Engineer: What is the target?

Analyst: It is a DUF4878 domain-containing protein from Mycobacteriales, possibly a single domain of it. The site spans a helical region rich in aromatic and other nonpolar side chains, a neighbouring face of strands, and the loops around them. Every structure and outcome here is a computational prediction, and none comes from an assay.

Engineer: The target sequence is MRTITSTLAGAVAALALAACSSSDNTTAEGPQQQSAPVVTSSAPAPNSEAALRATLADYYRTVPQRGQWDKAYDYLSPRCQREVDADTLASGMAEAYGPGSGRDFSGEPEYLITMNGDSALVVSKSYDGKGTMKPEQWTFINGAWRLDGC

The starting design, an 87-residue minibinder, is MSLKEFIESLFGPPDSQENLEELMKLLLNQINNPKYTKEQIKYLKALKKKVKKIKDPEEKDEYQFKNLKKFLEAKSDEELEELIKKL

Computed backbone of the complex, before any changes:
Amino acid sequence: MRTITSTLAGAVAALALAACSSSDNTTAEGPQQQSAPVVTSSAPAPNSEAALRATLADYYRTVPQRGQWDKAYDYLSPRCQREVDADTLASGMAEAYGPGSGRDFSGEPEYLITMNGDSALVVSKSYDGKGTMKPEQWTFINGAWRLDGC
Amino acid sequence: MSLKEFIESLFGPPDSQENLEELMKLLLNQINNPKYTKEQIKYLKALKKKVKKIKDPEEKDEYQFKNLKKFLEAKSDEELEELIKKL
């Protein structure tokens, strides 16, 4: 593990002036453990709505905002990947949405999500706020949320 | 669905009225499934009635989206009871 600072042992951790090896950088008051433990590192469950929202944000940023049309295929479920050719999808999306299309994907969509276990229906407000997209099925498969509405 | 239709569904121009009505119908099909509380069902039925009275398509879309968002974000039936009063 590359930690640039600390290393050092007994000190276990991170210090402060005076505070750590004295390990207790206690600066002032009580044991840090009680104050510090509110640091939660618990990530949301992989099939949670929060994880889906993170996937949707990554999908939108990666594909239309960055224009990486060839990455759209990787968000599809295995079923949809069997139905859709990756190169044809990428070139069709580039033709429909790429430079010269007049589209501006700089805005962020807003989502309505109805969760049902490992299944979700996602409706997004269009990126320009002028309408609402078709409900799209997303399914949690093999550890990831995948677009499954093909 | 054809590949062209699939591609257009991803980021193309929306048909908002049909899309939000489809979502409303999917939610209301749960009436025969006891997953939803009486207050959730009451909210969705009241929203459907209000949406049908709106003539302007853009106003209808914004109203429906906004109030479906409130439905999905509500944390309790008591909150839904208050939200119904504001529809």
């Amino acid at each position: 593990m590359r930690t640039i600072t600390s290393t050092l042992a007994g000190a276990v951790a991170a210090l402060a002036l005076a505070a750590c090896s004295s390990s207790d950088n206690t600066t002032a008051e009580g044991p840090q453990q009680q104050s510090a433990p509110v640091v939660t590192s618990s990530a949301p469950a992989p099939n949670s709505e929060a994880a889906l929202r993170a996937t949707l944000a990554d999908y939108y940023r990666t594909v239309p905002q960055r224009g990486q049309w060839d990455k759209a295929y990787d968000y599809l479920s295995p079923r949809c990947q069997r139905e859709v050719d990756a190169d044809t999808l990428a070139s069709g999306m580039a033709e429909a949405y790429g430079p010269g299309s007049g589209r501006d994907f700089s805005g962020e969509p807003e989502y309505l999500i109805t969760m049902n276990g490992d299944s979700a229906l996602v409706v997004s407000k269009s990126y320009d706020g002028k309408g609402t997209m078709k409900p799209e099925q997303w399914t949690f498969i093999n550890g990831a949320w995948r677009l499954d509405g093909c | 669905m054809s590949l062209k239709e699939f591609i257009e569904s991803l980021f193309g121009p929306p048909d908002s009225q049909e899309n939000l009505e489809e979502l409303m119908k999917l939610l209301l099909n749960q009436i025969n499934n006891p997953k939803y509380t009486k207050e959730q069902i009451k909210y969705l039925k009241a929203l459907k009635k209000k949406v049908k009275k709106i003539k302007d398509p853009e106003e209808k879309d914004e109203y429906q989206f906004k109030n479906l968002k409130k439905f999905l974000e509500a944390k309790s039936d008591e909150e839904l009871e208050e939200l119904i009063k504001k529809l």

How do they fit together?

Analyst: The binder's first helix and the following loop lie against the target's helices, around Met93 and Tyr97. Its second and fourth helices cover the target's strands, near Leu112 and Val123. Mutations are always in the binder, and each variant is built on and compared with the working design, the best so far.

Engineer: What comes of phenylalanine 11 to tryptophan with leucine 23 to tyrosine?

Analyst: A large predicted gain, and this becomes the working design. Trp11 keeps the target's Tyr59, Tyr60, Pro64, Met93, Tyr97 and Phe105 around it and also reaches Val63. Leu23 touched only the target's Val123, whereas Tyr23 adds Leu112, Pro135 and a hydrogen bond to Thr114. Both larger side chains probably fill spare room, though their shares cannot be separated.

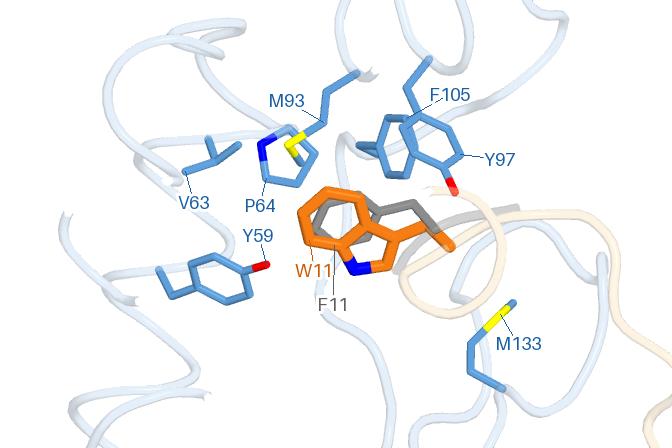
Phenylalanine 11 to tryptophan, with the old side chain gray, the new one orange, and target residues including Tyr59, Val63 and Tyr97 blue. Dashes in these pictures mark polar contacts in a single prediction; some don't hold up in repeat predictions, and the text doesn't count them.

Engineer: And methionine 1 to lysine with phenylalanine 6 to isoleucine?

Analyst: The pair is predicted to weaken binding greatly. Lys1 touches the target's Cys150 as methionine did. In the first helix, however, Phe6 lay against the target's Leu76, Leu89, Leu147 and Cys150, and Ile6 only skims that area. Isoleucine is probably too short to span it.

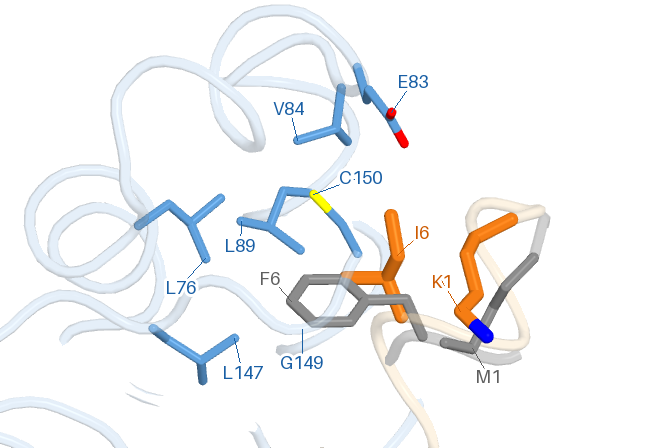
Phenylalanine 6 to isoleucine and methionine 1 to lysine, near target Leu76, Leu147 and Cys150.

Engineer: What about leucine 27 to tyrosine, proline 34 to leucine and leucine 68 to phenylalanine?

Analyst: A large predicted loss. Tyr27 still meets the target's Thr114, and loop position 34 has no lasting contact either way. Phe68 only grazes the target's Leu112, where leucine sat firmly. The contacts explain little of so large a drop.

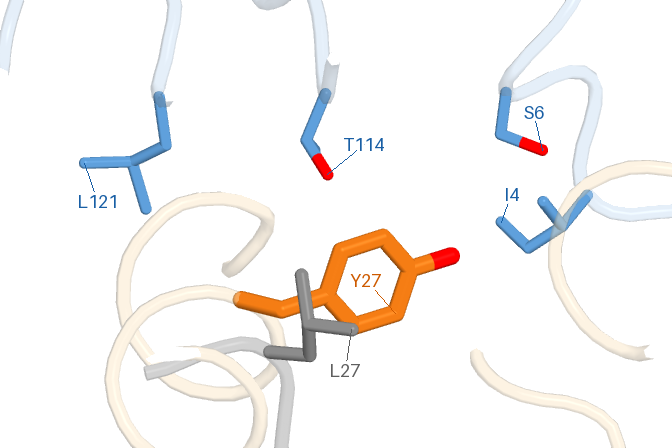
Leucine 27 to tyrosine, beside target Thr114 and Leu121.

Engineer: How does isoleucine 7 to valine fare with tryptophan 11 to leucine?

Analyst: Binding is predicted to weaken. Val7 no longer reaches the target's Leu89, and Leu11 gives up its Tyr59, Tyr60 and Val63. The backbone hydrogen bonds survive, which suggests that the smaller side chains leave nonpolar space unfilled.

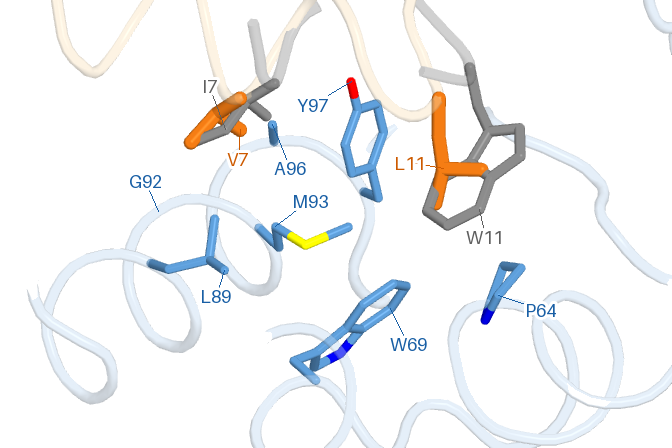
Tryptophan 11 to leucine and isoleucine 7 to valine, by target Pro64, Leu89 and Tyr97.

Engineer: Take tyrosine 23 to arginine and phenylalanine 65 to tyrosine.

Analyst: The predicted loss is large, and the binder cannot be placed reliably, so there are no new contacts to read. Tyr23 and Phe65, on the second and fourth helices, both rested on the target's Leu112. Adding charge and polarity around that greasy surface may be costly.

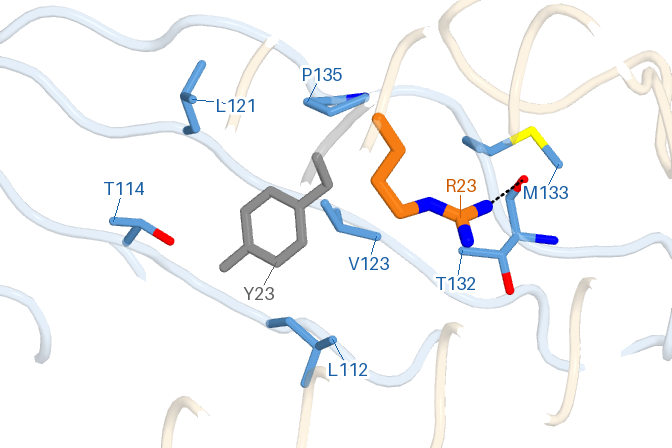
Tyrosine 23 to arginine, near target Leu112, Val123 and Pro135.

Engineer: What happens with leucine 3 to tyrosine, leucine 10 to arginine and proline 34 to glutamine?

Analyst: They are predicted to weaken binding. Leu10 made only glancing contacts, while Arg10 forms a salt bridge with the target's Glu136 and a hydrogen bond to its Gly149 backbone. Yet Tyr3 loses the target's Val84, and the binder's Phe6 shifts from Leu147 to Val84. Gln34 stays clear of the target. Altered packing may outweigh the new bonds.

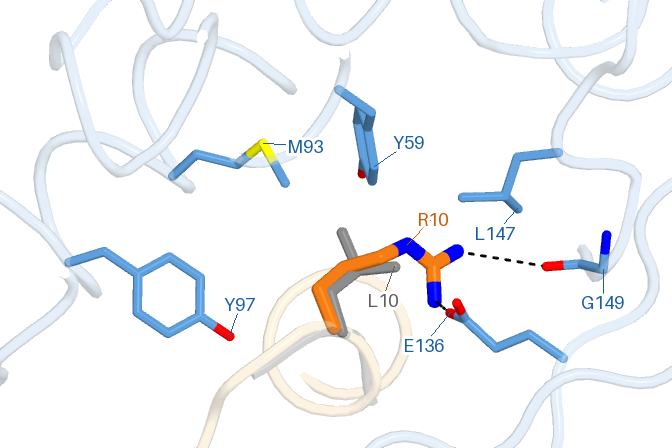
Leucine 10 to arginine, with target Glu136, Leu147 and Gly149.

Engineer: And leucine 10 to methionine with phenylalanine 65 to tyrosine?

Analyst: That gives a large predicted loss, despite added contacts. Met10 settles against the target's Met93 and Leu147, and Tyr65 adds a hydrogen bond to its Glu110. Elsewhere, the binder's Phe6 loses target Leu89, and its Pro14 loses target Gly131 and Thr132. Both variants carrying Tyr65 fare badly, making the hydroxyl a suspect, though neither isolates it.

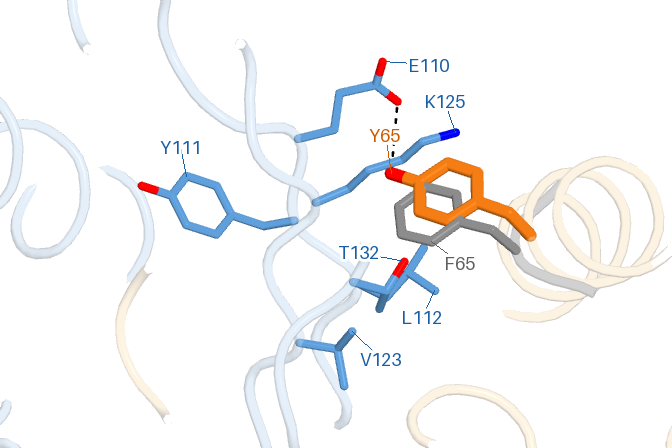
Phenylalanine 65 to tyrosine, beside target Glu110, Leu112 and Lys125.

Engineer: How about tryptophan 11 to phenylalanine, leucine 20 to glutamate and leucine 68 to isoleucine?

Analyst: A predicted loss. Phe11 keeps tryptophan's packing partners but drops the backbone hydrogen bond to the target's Arg103. Glu20 loosens from the target's Thr132, while Ile68 holds its Leu112. The binder's Tyr23 and Leu27 also let go of target Thr114, so the cost may be spread widely.

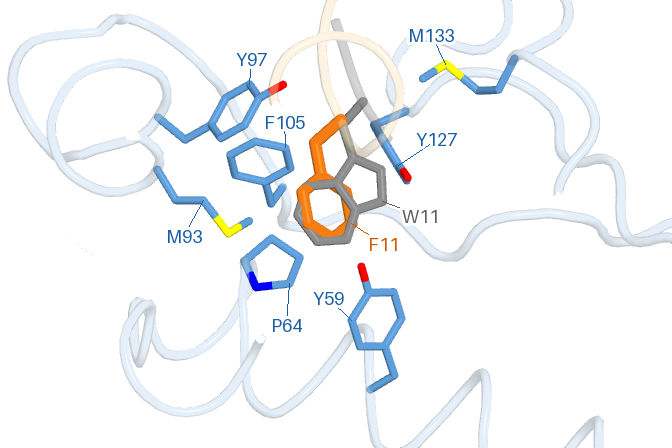
Tryptophan 11 to phenylalanine, among target Tyr59, Tyr97 and Phe105.

Engineer: What of leucine 3 to lysine, serine 16 to aspartate and asparagine 19 to glutamine?

Analyst: These are predicted to weaken binding sharply. Ser16 and Asn19, in the second helix, each hydrogen-bonded to the backbone of the target's Thr132, and neither replacement does. Aspartate lacks serine's donor hydroxyl, and glutamine may be too long. Lys3 also loses the target's Thr88.

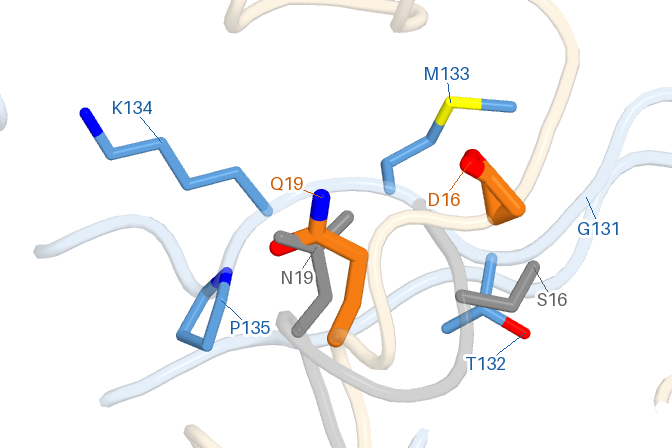
Asparagine 19 to glutamine and serine 16 to aspartate, along target Thr132, Met133 and Lys134.

Engineer: Suppose we take tryptophan 11 to phenylalanine, tyrosine 23 to leucine and glutamate 62 to lysine.

Analyst: The result is a large predicted loss. Positions 11 and 23 revert to their starting residues, surrendering the extra packing and the bond to the target's Thr114. On the fourth helix, Lys62 cannot keep glutamate's salt bridge with the target's Lys125. The reversions alone could account for the drop.

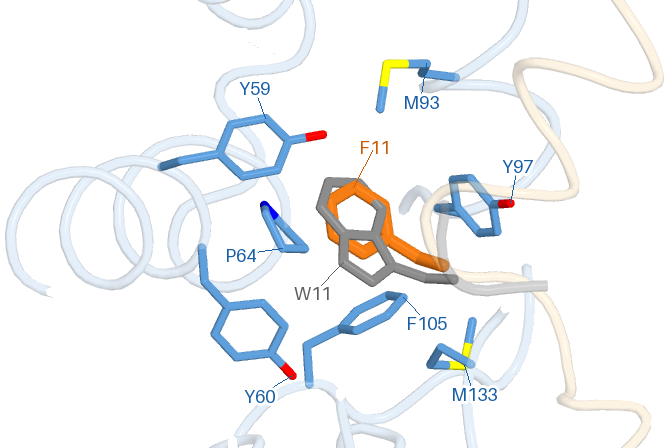
Tryptophan 11 to phenylalanine, with target Tyr60, Pro64 and Met93.

Engineer: And tyrosine 23 to methionine, glutamate 62 to glutamine and leucine 72 to tyrosine?

Analyst: Binding is predicted to weaken. Met23 retains only the target's Val123, and neutral Gln62 forfeits the bridge to its Lys125. Tyr72 extends from the target's Leu112 to Ile113 and hydrogen-bonds to Thr114, apparently without making up the difference.

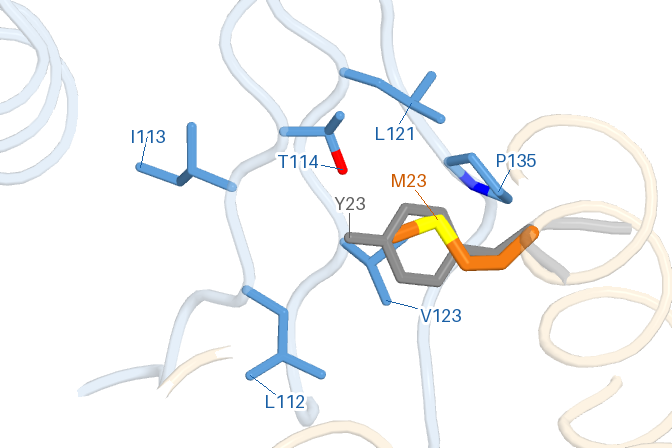
Tyrosine 23 to methionine, facing target Leu112, Thr114 and Val123.

Engineer: What follows from glycine 12 to glutamine, glutamate 62 to phenylalanine and leucine 72 to valine?

Analyst: A large predicted loss. Gln12 keeps the backbone bond to the target's Tyr97, though the loop may prefer glycine's freedom. Phe62 gives up the salt bridge and finds no replacement, and the shorter Val72 leaves the target's Leu112, merely brushing Ile113.

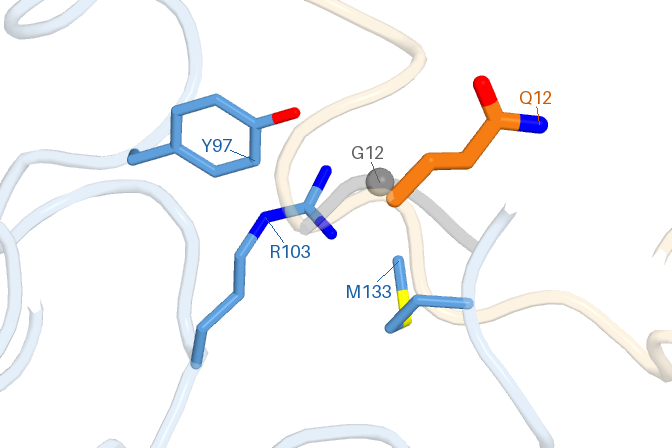
Glycine 12 to glutamine, near target Tyr97 and Arg103.

Engineer: How do asparagine 19 to aspartate, tyrosine 23 to phenylalanine and glutamate 62 to aspartate compare?

Analyst: They bring a predicted loss. Asp62 preserves the salt bridge, and Phe23 preserves the ring's packing but has no hydroxyl for the target's Thr114. Asp19 trades a backbone bond at the target's Thr132 for one at Lys134. The original hydrogen bonds are the likeliest difference.

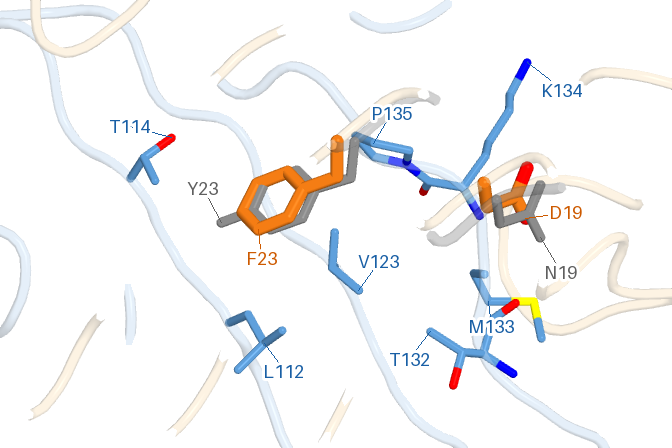
Tyrosine 23 to phenylalanine and asparagine 19 to aspartate, by target Thr114, Thr132 and Lys134.

Engineer: Consider serine 9 to asparagine, phenylalanine 65 to lysine and leucine 72 to isoleucine.

Analyst: The predicted loss is large, and no dependable arrangement emerges. Ser9 had hydrogen-bonded to the target's Glu136, while Phe65 and Leu72 covered its Leu112. Swapping a ring for a positive charge beside the target's Lys125 is a plausible cause, but only a guess.

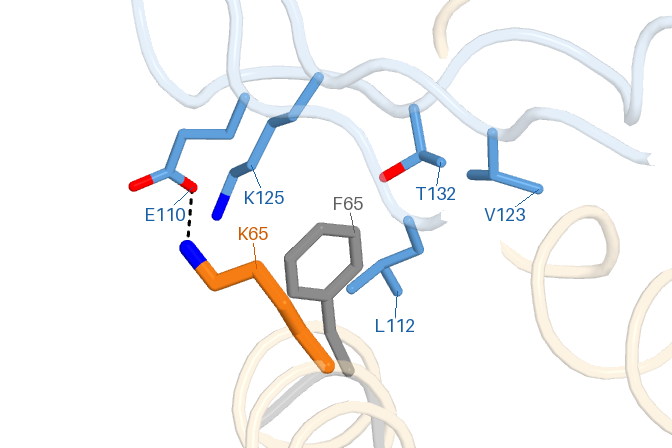
Phenylalanine 65 to lysine, near target Glu110, Leu112 and Lys125.

Engineer: What about isoleucine 7 to leucine, leucine 27 to phenylalanine and asparagine 32 to alanine?

Analyst: Together they are predicted to weaken binding greatly. Leu7 loses side-chain contact with the target's Leu89 and Tyr97, and Phe27 scarcely meets its Thr114. Position 32 stays off the interface. Leucine and isoleucine are the same size, so branching may matter at position 7.

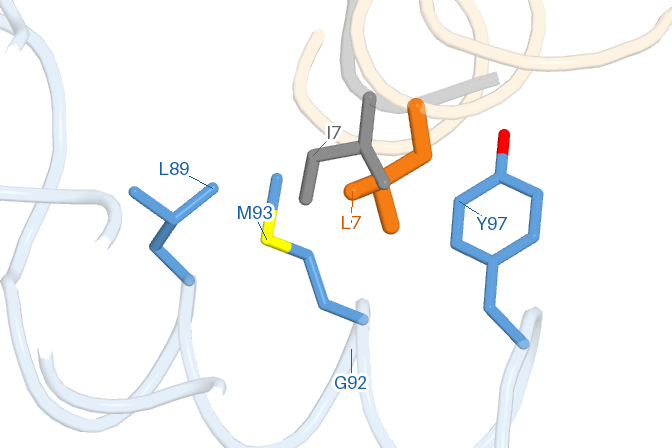
Isoleucine 7 to leucine, with the old binder laid onto the new pose, beside target Leu89, Met93 and Tyr97.

Engineer: And serine 16 to lysine, leucine 27 to glutamate and lysine 69 to glutamate?

Analyst: A large predicted loss. Lys16 shifts to the target's Gly131, abandoning the Thr132 bond. Lys69 formed a salt bridge with the target's Glu110, so Glu69 probably turns attraction into repulsion. Glu27 does gain a hydrogen bond to the target's Thr114.

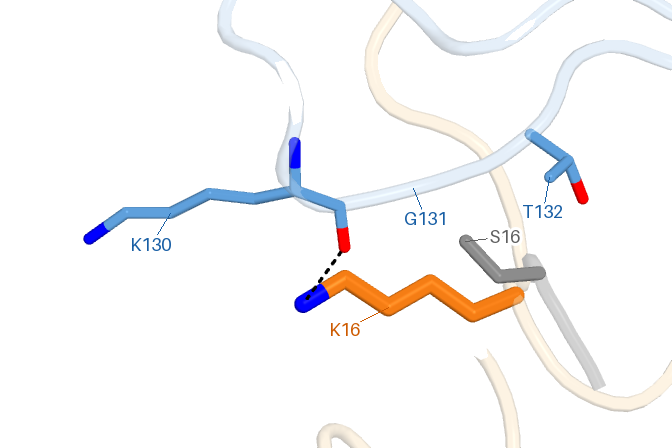
Serine 16 to lysine, by target Lys130, Gly131 and Thr132.

Engineer: What do tyrosine 23 to phenylalanine, phenylalanine 65 to valine and leucine 72 to phenylalanine do?

Analyst: They are predicted to weaken binding markedly. Phe23 again lacks the bond to the target's Thr114, although the binder's Tyr36 now makes one. Val65 loses the target's Glu110, Leu112 and Lys125, probably leaving a gap that Phe72's added contact with Ile113 cannot offset.

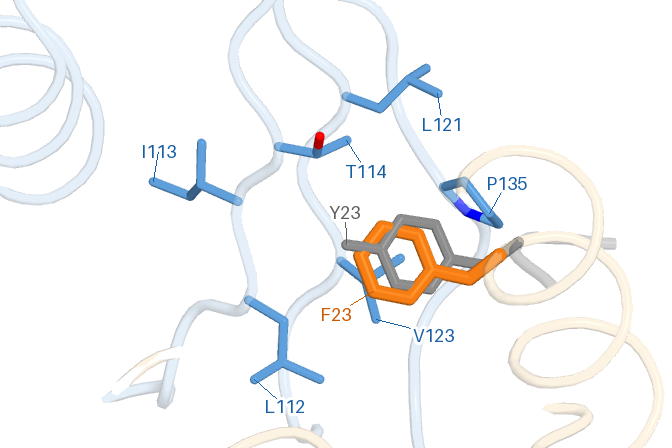
Tyrosine 23 to phenylalanine, over target Leu112, Thr114 and Val123.

Engineer: How about glutamate 8 to methionine, leucine 10 to arginine and leucine 72 to lysine?

Analyst: The predicted loss is large. Met8, like glutamate, hardly touches the target, and Arg10 again pairs with its Glu136. Lys72 leaves the target's Leu112 and bonds to the Ile113 backbone. Uncovering Leu112 may contribute, and the salt bridge again brings no rescue.

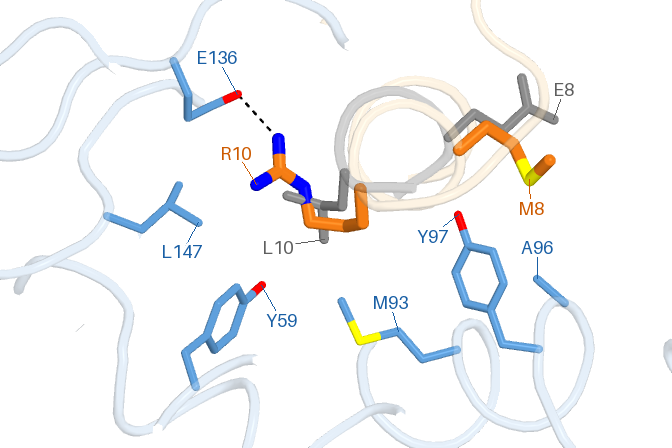
Leucine 10 to arginine and glutamate 8 to methionine, near target Tyr97 and Glu136.

Engineer: And glutamate 8 to alanine, leucine 10 to glutamate and leucine 20 to phenylalanine?

Analyst: A predicted gain, so this becomes the working design. Ala8 makes a backbone hydrogen bond to the target's Tyr97, and Glu10 bonds to its Tyr59, despite lying near the like-charged Glu136. Phe20 loses leucine's contact with target Thr132. Elsewhere, the binder's Trp11 reaches target Tyr127 and its Glu22 pairs with target Lys134, while a little packing is lost. The first helix may sit better, but no single mutation can take the credit.

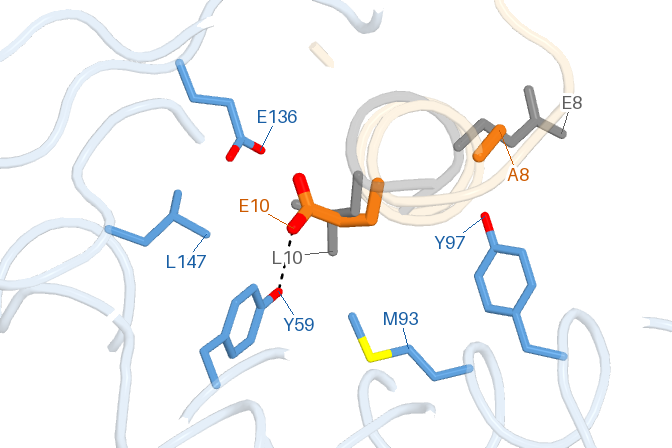
Leucine 10 to glutamate and glutamate 8 to alanine, with target Tyr59, Tyr97 and Glu136.

Engineer: Which design comes out best overall?

Analyst: That one, with a confidently modelled interface and a large predicted gain over the start. It carries Ala8, Glu10, Trp11, Phe20 and Tyr23.

Its sequence is MSLKEFIASEWGPPDSQENFEEYMKLLLNQINNPKYTKEQIKYLKALKKKVKKIKDPEEKDEYQFKNLKKFLEAKSDEELEELIKKL

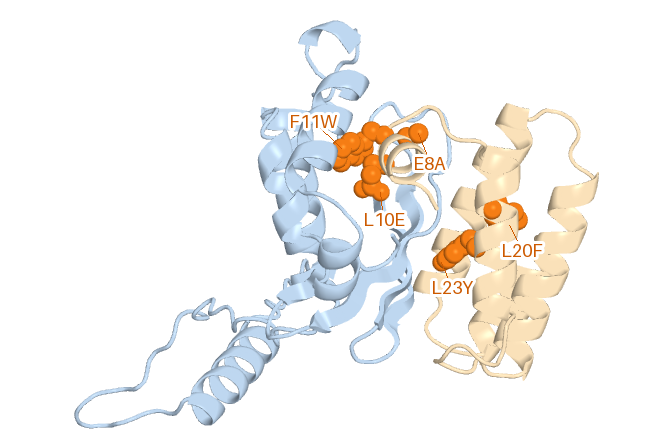
The final complex, with the target pale blue, the binder pale orange and side chains that differ from the start as orange spheres.

Engineer: So what does this target want from a binder?

Analyst: Every variant combines mutations, so each preference is an inference. Against the target's helices, the predictions favor tryptophan at binder position 11, in the pocket around Tyr59 and Tyr97, with Leu3, Phe6 and Ile7 covering the adjoining nonpolar surface. Against its strands, they favor Tyr23, which both packs and bonds to Thr114, and Phe65 and Leu72 over Leu112.

Among the binder's polar residues, they favor Ser16 and Asn19 for the target's Thr132 backbone, acidic side chains near its Lys125, and Lys69 opposite its Glu110. Ala8 with Glu10 does well, at least alongside Phe20. They argue against shrinking the aromatic anchors, reversing paired charges, or accepting a new salt bridge or hydrogen bond at the expense of nonpolar packing.